# Reading a nanobody interface with a HicB-like antitoxin

The starting design is a 123-residue nanobody that lays its CDR3 loop along a strand of the target and against a neighbouring helix. The target is a HicB-like antitoxin domain-containing protein from the Patescibacteria group. Every structure and binding outcome here is computed, and none comes from measurement.

Target sequence: MVISKPSQIKLSVSITKQGKRYVAYSPALDFVTSGRSETEARKRFAEGVLLFLEGLEEMGTTEEVLKSLGWERERKQWQPPKIVSHSSMSLRIPVAV

Starting nanobody: QVQLQESGGGLVQAGGSLRLSCAASERTDDLAVMGWFRQAPGREREFLAQIRFLEDSTYYAESVKDRTTISRDNAKNTVYLEMNNLNADDTGIYFCAASLFYIKRGPILAEYWGQGTQVTVSS

The predicted pose of the binder on its target:
């Protein structure tokens, strides 16, 4: 995770509003956090992901956990799973009675 | 920044029950997950139970799930641990833990810890 210089990775994050909370989710890390605004949720996401990755390094479980999530190591740097596509589908949902 | 305060520990007879409380300095709506751990003398800290506030779900360690309940009182920003049918192996320091995030398919990764409360089970 840590190298002689910090590297950047791109993580897909979805933010949904659930009641008065903004919930941020990363499929690449199976990671969830929330905030009272989209801005707070994004901030907590960034801070929490770093804390999570640092914790994996401290426990010596980085390789095990990231590989199980589909990450691959390239030139001594971990890369998240590649996103092949992102789309939406229109579906007819039965009306509940 | 999140402070956690456990209470409710003490001496309990074998076969009895415990009910611990953990009050958080932040609203539980501002946290993602709270949980309980314990540590017996000479052993590693052991996960017991957690509650995730966003989805209102609970998860328990297999070894204690049949006799353990975690619950919450949002008005008091407090989480409770109840455990029944206690035995000597349940003696230890019980810790409350919390985090602003969780991993969907994993136990709590604690960011914040309480100071712990001693539970002693006598025969």

Numbering runs sequentially along each chain, without an antibody scheme. In CDR3, binder Tyr102 and Lys104 pair their backbones with target Val32 and Asp30, while binder Phe101, Ile103 and Leu109 gather around target Phe52. Binder Leu54, in CDR2, rests on the target's strands, and CDR1 meets target Arg21, Arg36 and Arg44. Both chains have an Asp30.

All substitutions are in the binder. Each variant is built from and compared with the reference, the best design so far.

## 1. Leu100Met, Lys104Arg and Leu109Pro

Leu100 contacts target Thr33 and Arg44, Lys104 lies across target Tyr25, Asp30 and Val32, and Leu109 rests on target Phe52. What happens when they become methionine, arginine and proline?

Predicted affinity is lower, so the starting design remains the reference. Met100 and Arg104 keep the old contacts, but Pro109 only grazes Phe52, and binder Asp30 loses its hydrogen bond to Arg44. No single substitution can be blamed.

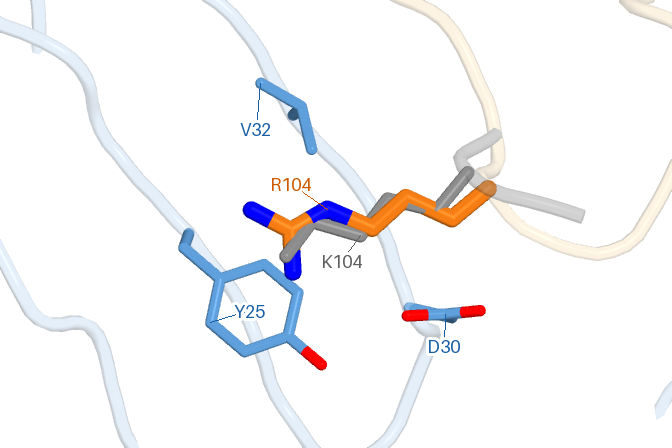
Lys104Arg beside target Tyr25, Asp30 and Val32, with the old side chain gray, the new one orange and target residues blue. Here and below, any dashes link polar atoms that lie close in one sampled model; the text follows the consensus of the predictions, so the two can differ.

## 2. Lys104Asn

Lys104 stretches over target Tyr25, Asp30 and Val32. How does the shorter, neutral asparagine compare?

It lowers predicted affinity and is dropped. Asn104 keeps the backbone pairing and adds a hydrogen bond to target Asp30, but no longer reaches Tyr25 or Val32. The packing supplied by lysine's long hydrocarbon stem is probably worth more than the added bond.

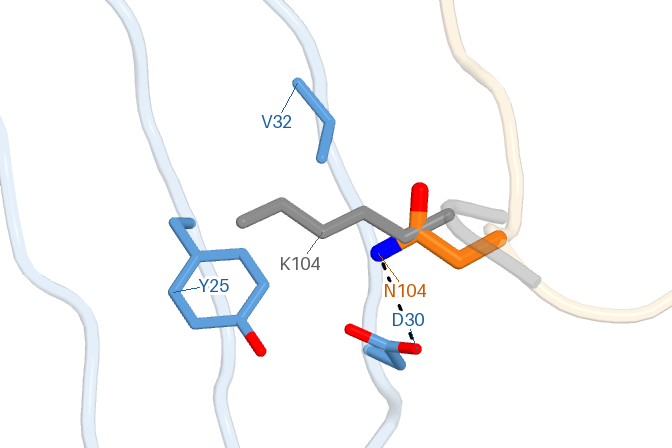
Lys104Asn with target Tyr25, Asp30 and Val32.

## 3. Phe101Tyr, Ile103Val and Glu111Asp

Phe101 sits against target Phe31, Gly48 and Phe52, Ile103 meets target Asp30, Phe31 and Phe52, and Glu111 brushes target Leu51. What follows from substituting tyrosine, valine and aspartate?

Predicted affinity is about the same, and the reference stands. Tyr101 and Val103 preserve the packing, with Tyr101 also touching target Thr33, while Asp111 has no lasting contact. Keeping a ring and a branched hydrophobic side chain may explain the tolerance, though opposing effects could cancel.

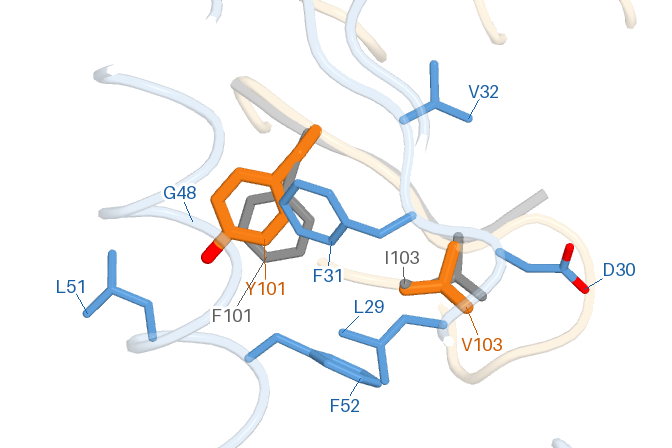
Phe101Tyr and Ile103Val among target residues including Asp30, Phe31, Gly48 and Phe52.

## 4. Leu100Tyr

Leu100 makes a backbone hydrogen bond with target Thr33 and leans on target Arg44. What does tyrosine do here?

Predicted affinity is higher, and Leu100Tyr enters the reference. Tyr100 has the same partners, while binder Asp30 loses its salt bridge to target Arg21, so the contacts alone do not explain the gain. Possibly a flat ring suits the surface of Arg44 better than leucine does.

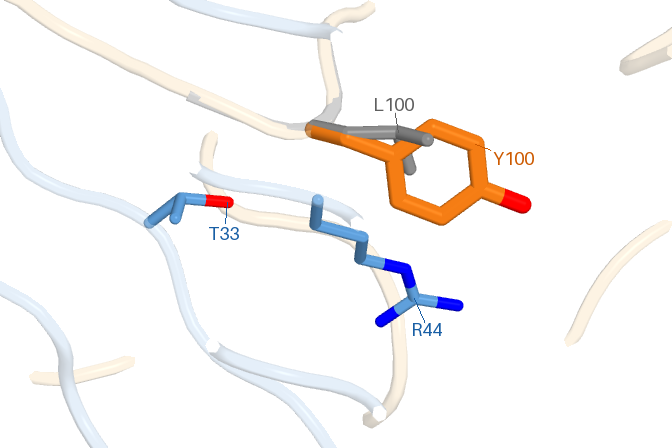
Leu100Tyr with target Thr33 and Arg44.

## 5. Tyr100Asn, Tyr102Val and Leu109Val

Tyr100 lies against target Arg44, Tyr102 against target Val32 and Leu109 against target Phe52. How does a variant with asparagine and two valines fare?

Its predicted affinity is lower, and it is set aside. The backbone bonds at 100 and 102 survive and Val109 still meets Phe52, but Asn100 and Val102 give up the packing against Arg44 and Val32. Either loss could contribute.

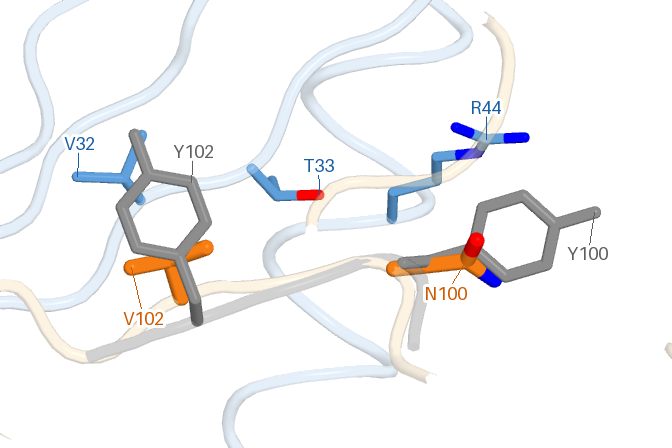
Tyr100Asn and Tyr102Val with target Val32, Thr33 and Arg44.

## 6. Lys104Arg

Lys104 covers target Tyr25, Asp30 and Val32. What is the effect of arginine as the only substitution?

Predicted affinity is essentially unchanged, so lysine stays. Arg104 reproduces the packing and backbone pairing, suggesting that either long, positive side chain serves. The decline in variant 1 therefore probably involves its other substitutions or their combination.

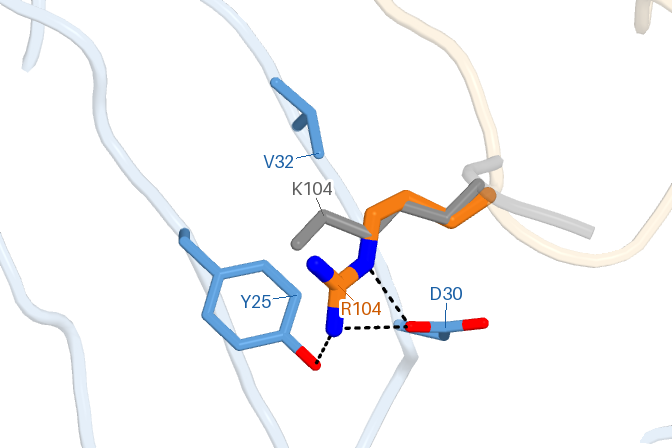
Lys104Arg with target Tyr25, Asp30 and Val32.

## 7. Leu109Ser

Leu109 rests on target Phe52. What happens with a small, polar serine in its place?

There is little change in predicted affinity, and the reference is retained. Ser109 hardly reaches Phe52, while binder Asp30 gains a backbone hydrogen bond with target Arg21. Leucine's contact seems to contribute little, unless that new bond offsets its loss.

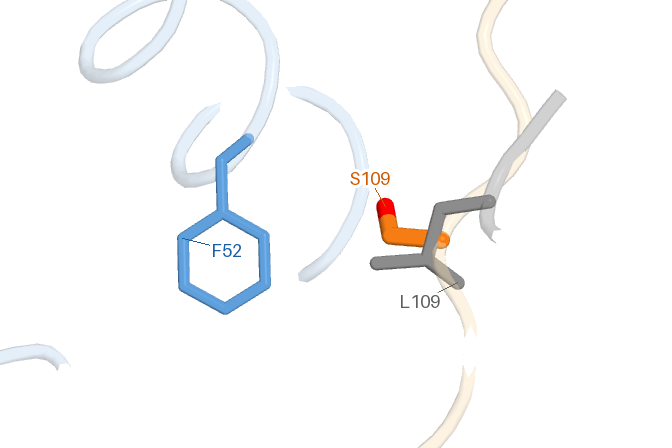
Leu109Ser beside target Phe52.

## 8. Tyr102Trp

Tyr102 pairs its backbone with target Val32 and lays its ring against the same residue. How does tryptophan compare?

Predicted affinity is far lower, and tyrosine stays. Trp102 keeps both contacts, but binder Leu54 parts from target Ser34, and binder Arg105 loses its backbone hydrogen bond with target Asp30. The bulkier ring may shift how the surrounding loops sit.

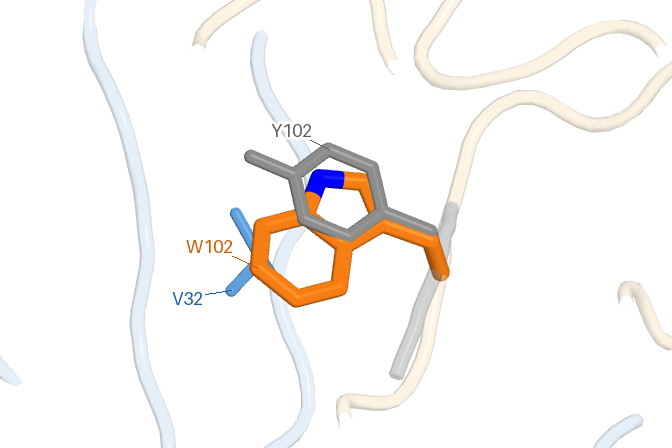
Tyr102Trp beside target Val32.

## 9. Phe101Ile

Phe101 bridges the target's strand at Phe31 and its helix at Gly48 and Phe52. What does isoleucine do in this space?

It gives a much lower predicted affinity and is discarded. Ile101 picks up target Thr33 but misses Phe52, and binder Ile103 comes away from target Asp30 and Phe31. A ring probably fills the space beside Gly48, which has no side chain, in a way that isoleucine cannot.

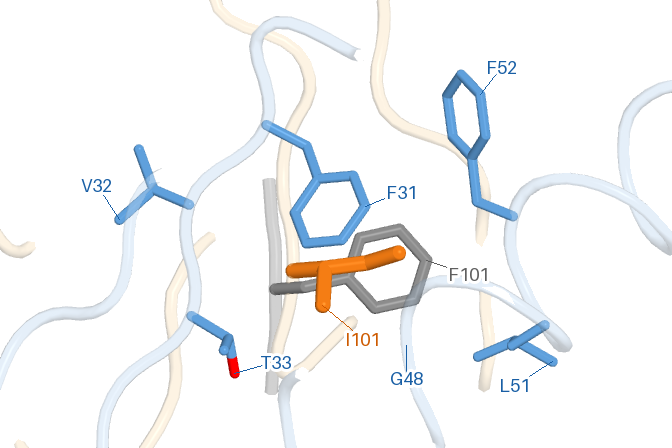
Phe101Ile among target residues including Phe31, Thr33, Gly48 and Phe52.

## 10. Tyr102Gln

Tyr102 holds target Val32 through both backbone and side chain. What comes of substituting glutamine?

The variant is far lower in predicted affinity and is not kept. Gln102 retains only the backbone pairing, binder Ile103 loses target Asp30 and Phe31, and binder Arg105 loses its backbone hydrogen bond. The tyrosine ring may help seat this whole stretch of CDR3.

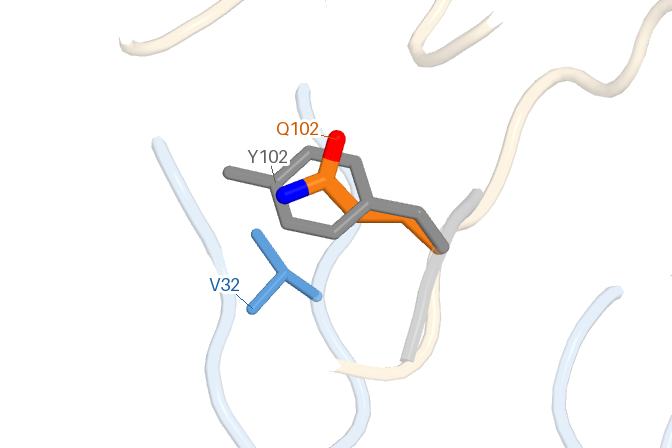
Tyr102Gln beside target Val32.

## 11. Phe101Val

Phe101 nestles among target Phe31, Gly48 and Phe52. How does the design respond to valine?

Predicted affinity is much lower, leaving the reference as it is. The variant cannot be placed reliably on the target, so its contacts are unknown. By analogy with isoleucine, valine is probably too small to span strand and helix.

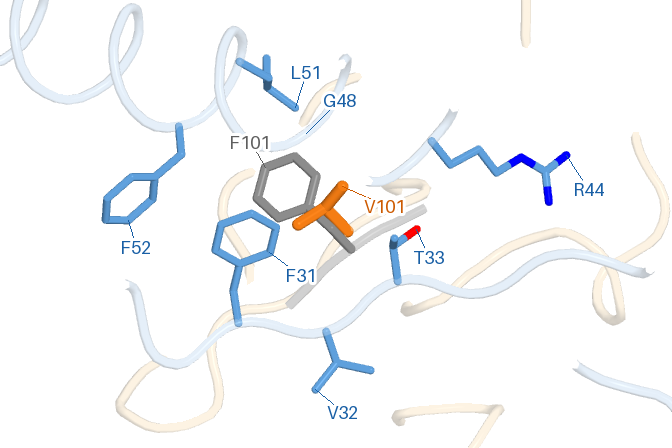
Phe101Val with target residues including Phe31, Gly48 and Phe52.

## 12. Leu109Phe

Leu109 touches the target only at Phe52. What changes with phenylalanine?

The result is higher predicted affinity, and Leu109Phe joins Leu100Tyr in the reference. Phe109 keeps Phe52 and extends to target Gly55 and Met59. The ring probably gains by covering helical surface that neither leucine nor serine reaches, so a position that tolerates trimming can still reward enlargement.

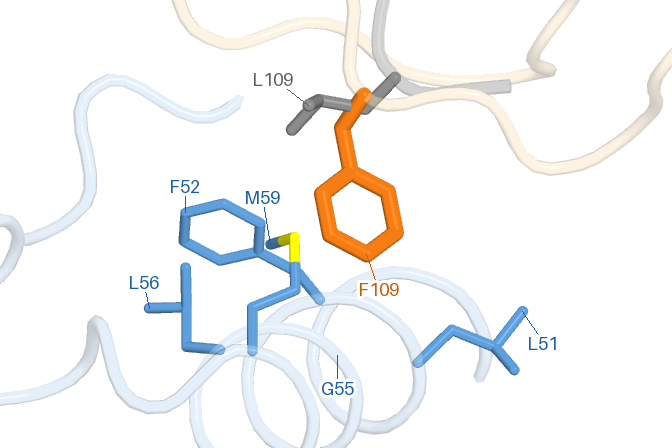
Leu109Phe with target Leu51, Phe52, Gly55, Leu56 and Met59.

## 13. Ile103Pro

Ile103 fits against target Asp30, Phe31 and Phe52. What is the effect of proline?

Proline sharply lowers predicted affinity and is rejected. Pro103 retains only Phe52, and binder Arg105 loses its backbone hydrogen bond with target Asp30. Besides offering less reach, proline restricts the backbone, which probably matters between two residues that pair with the target's strand.

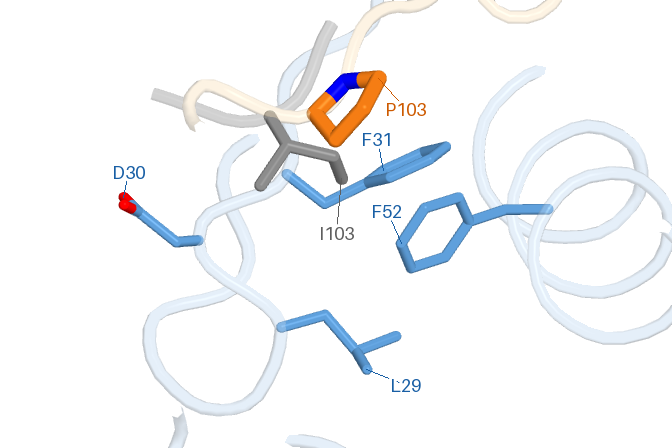
Ile103Pro with target Leu29, Asp30, Phe31 and Phe52.

## 14. Glu111Val

Glu111 makes only glancing contact with target Leu51. What happens when hydrophobic valine replaces it?

Predicted affinity holds roughly level, so glutamate stays. Val111 now settles against Leu51, and binder Tyr100 gains contacts with target Gly48 and Leu51. These additions bring no clear benefit, and the contacts do not show why.

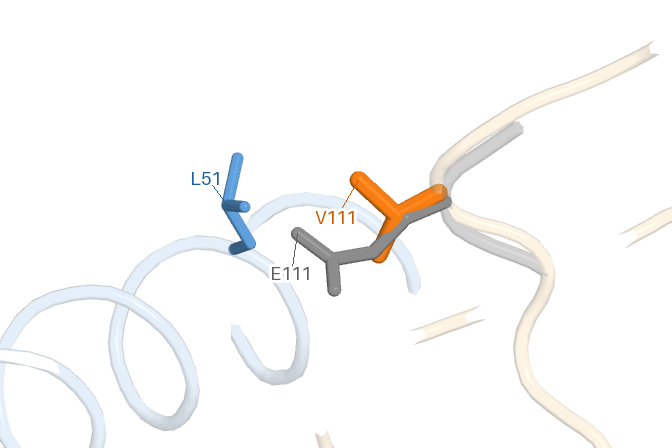
Glu111Val beside target Leu51.

## 15. Asp30Gln

In the current reference, binder Asp30 forms salt bridges with target Arg21 and Arg36 and a backbone hydrogen bond with target Arg44. How does neutral glutamine fare?

It leaves predicted affinity about where it was and is not adopted. Gln30 keeps the Arg44 bond and trades the salt bridges for packing and a hydrogen bond with Arg36. Binder Arg27 also no longer sits near the like-charged Arg36, so gains and losses may balance.

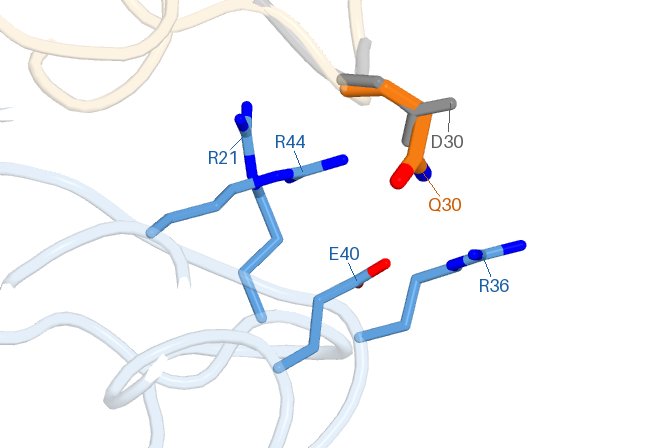
Binder Asp30Gln with target Arg21, Arg36, Glu40 and Arg44.

## 16. Phe101Leu

Phe101 contacts target Phe31, Gly48 and Phe52. What about leucine, which branches farther from the backbone than isoleucine or valine?

Predicted affinity is again far lower, and phenylalanine remains. Leu101 misses Phe52, and binder Phe109 loses target Gly55 and Met59. With three aliphatic replacements faring badly and tyrosine tolerated in variant 3, this position appears to need an aromatic ring.

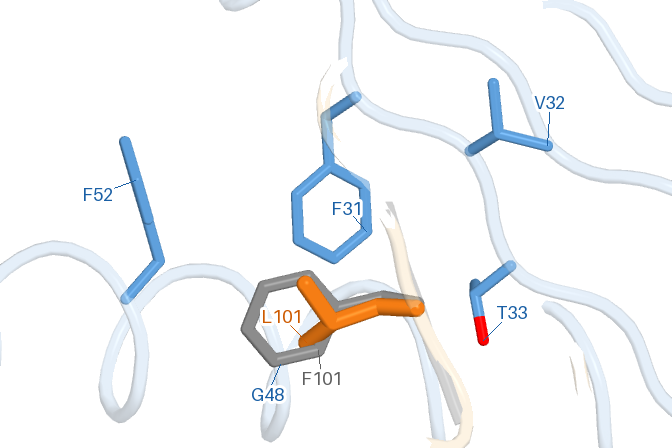
Phe101Leu with target Phe31, Val32, Thr33, Gly48 and Phe52.

## 17. Tyr102Asn

Tyr102 lies on target Val32 and bonds to its backbone. Where does asparagine leave the design?

It ends up with much lower predicted affinity, so the reference holds. Asn102 keeps the backbone bond but loses the packing, as glutamine and valine do. Since tryptophan also fares badly, the site seems to favor tyrosine's particular size and shape.

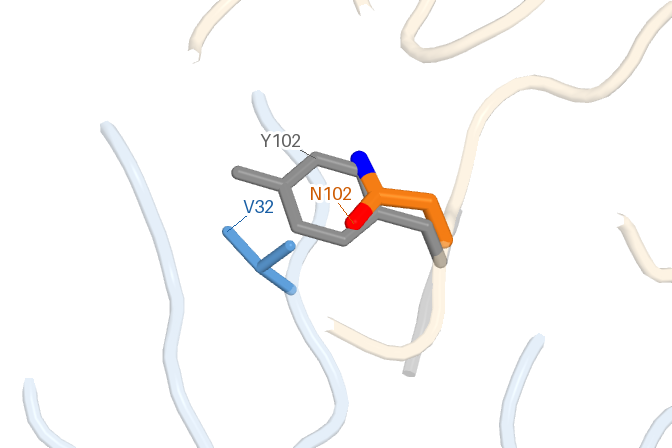
Tyr102Asn beside target Val32.

## 18. Tyr100Ala

Tyr100 leans on target Arg44 and shares a backbone hydrogen bond with target Thr33. What follows when it becomes alanine?

Lower predicted affinity follows, and tyrosine is retained. Ala100 keeps the Thr33 bond but no longer covers Arg44. This supports the inference that side-chain packing there adds to what the backbone provides.

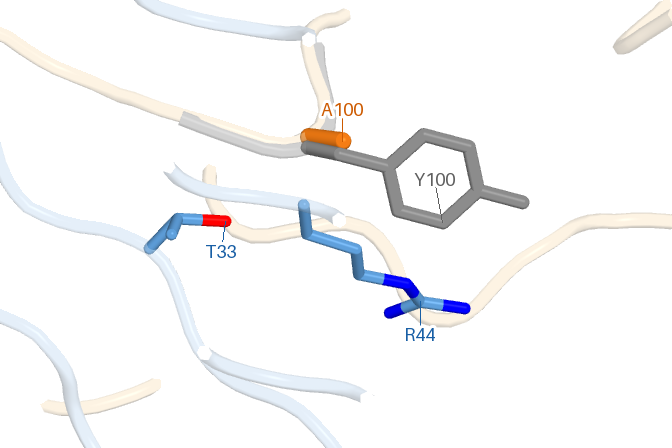
Tyr100Ala with target Thr33 and Arg44.

## 19. Leu54Ile, Lys104Arg and Arg105Ser

Leu54 touches target Val23 and Ser34, Lys104 spans target Tyr25, Asp30 and Val32, and Arg105 holds target Asp30 by a salt bridge and a backbone hydrogen bond. What do isoleucine, arginine and serine do together?

Predicted affinity is higher, and all three enter the reference. Ile54 adds target Arg21, Val32 and Thr33 to its contacts. Arg104 takes over the salt bridge to target Asp30, while Ser105 keeps the backbone bond and adds another hydrogen bond there. Binder Thr28 and Leu31 gain backbone hydrogen bonds with target Arg21, although binder Phe109 leaves target Met59. Lys104Arg alone makes little difference in variant 6, so the gain probably involves the other substitutions or the combination.

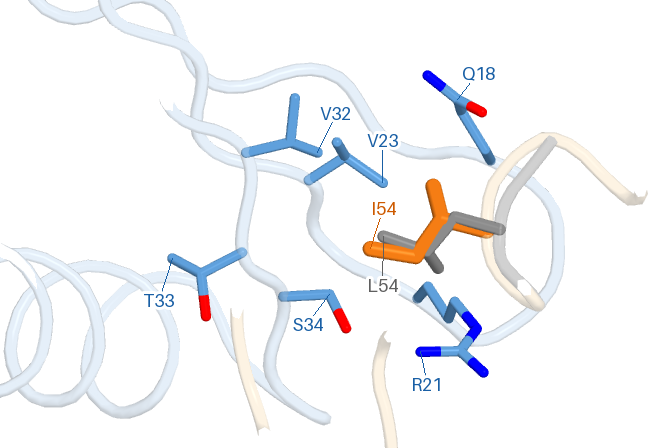
Leu54Ile with target Gln18, Arg21, Val23, Val32, Thr33 and Ser34.

## The resulting design

The best design overall carries Leu54Ile, Leu100Tyr, Lys104Arg, Arg105Ser and Leu109Phe. Its predicted affinity is far higher than the starting design's, and its interface is modelled with confidence.

Final nanobody: QVQLQESGGGLVQAGGSLRLSCAASERTDDLAVMGWFRQAPGREREFLAQIRFIEDSTYYAESVKDRTTISRDNAKNTVYLEMNNLNADDTGIYFCAASYFYIRSGPIFAEYWGQGTQVTVSS

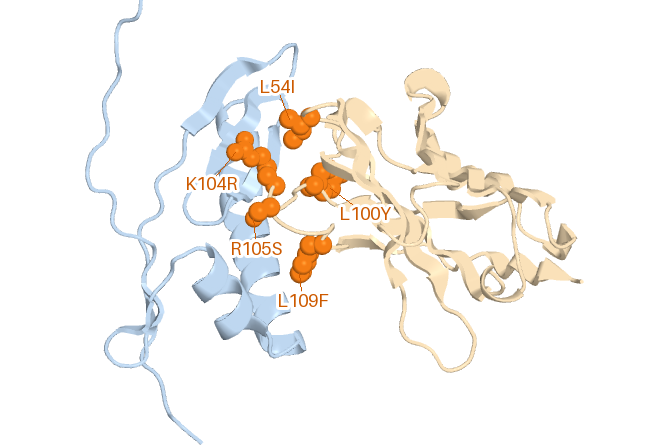
The whole final complex, with the target pale blue, the binder pale orange and side chains that differ from the start as orange spheres.

## What this target wants from a binder

The predictions favor a CDR3 that pairs its backbone with target Asp30 and Val32 and fills the space between that strand and the helix. Binder positions 101 to 103 carry the interface. They call for an aromatic ring at 101 that reaches target Phe52, tyrosine at 102 against target Val32, and a branched hydrophobic residue such as isoleucine at 103.

Around this core, predicted affinity benefits from tyrosine at binder position 100, against target Arg44, and phenylalanine at 109, over target Phe52 and Gly55. Position 104 suits a long lysine or arginine that reaches target Tyr25 and Val32. Binder Ile54, Arg104 and Ser105 are favored as a set. The substitutions tried at binder positions 30 and 111 make little difference.

The predictions argue most strongly against aliphatic residues at 101, tryptophan or small amide side chains at 102, and proline at 103. Short side chains at 100 and 104 are also best avoided, since intact backbone hydrogen bonds do not appear to make up for lost packing.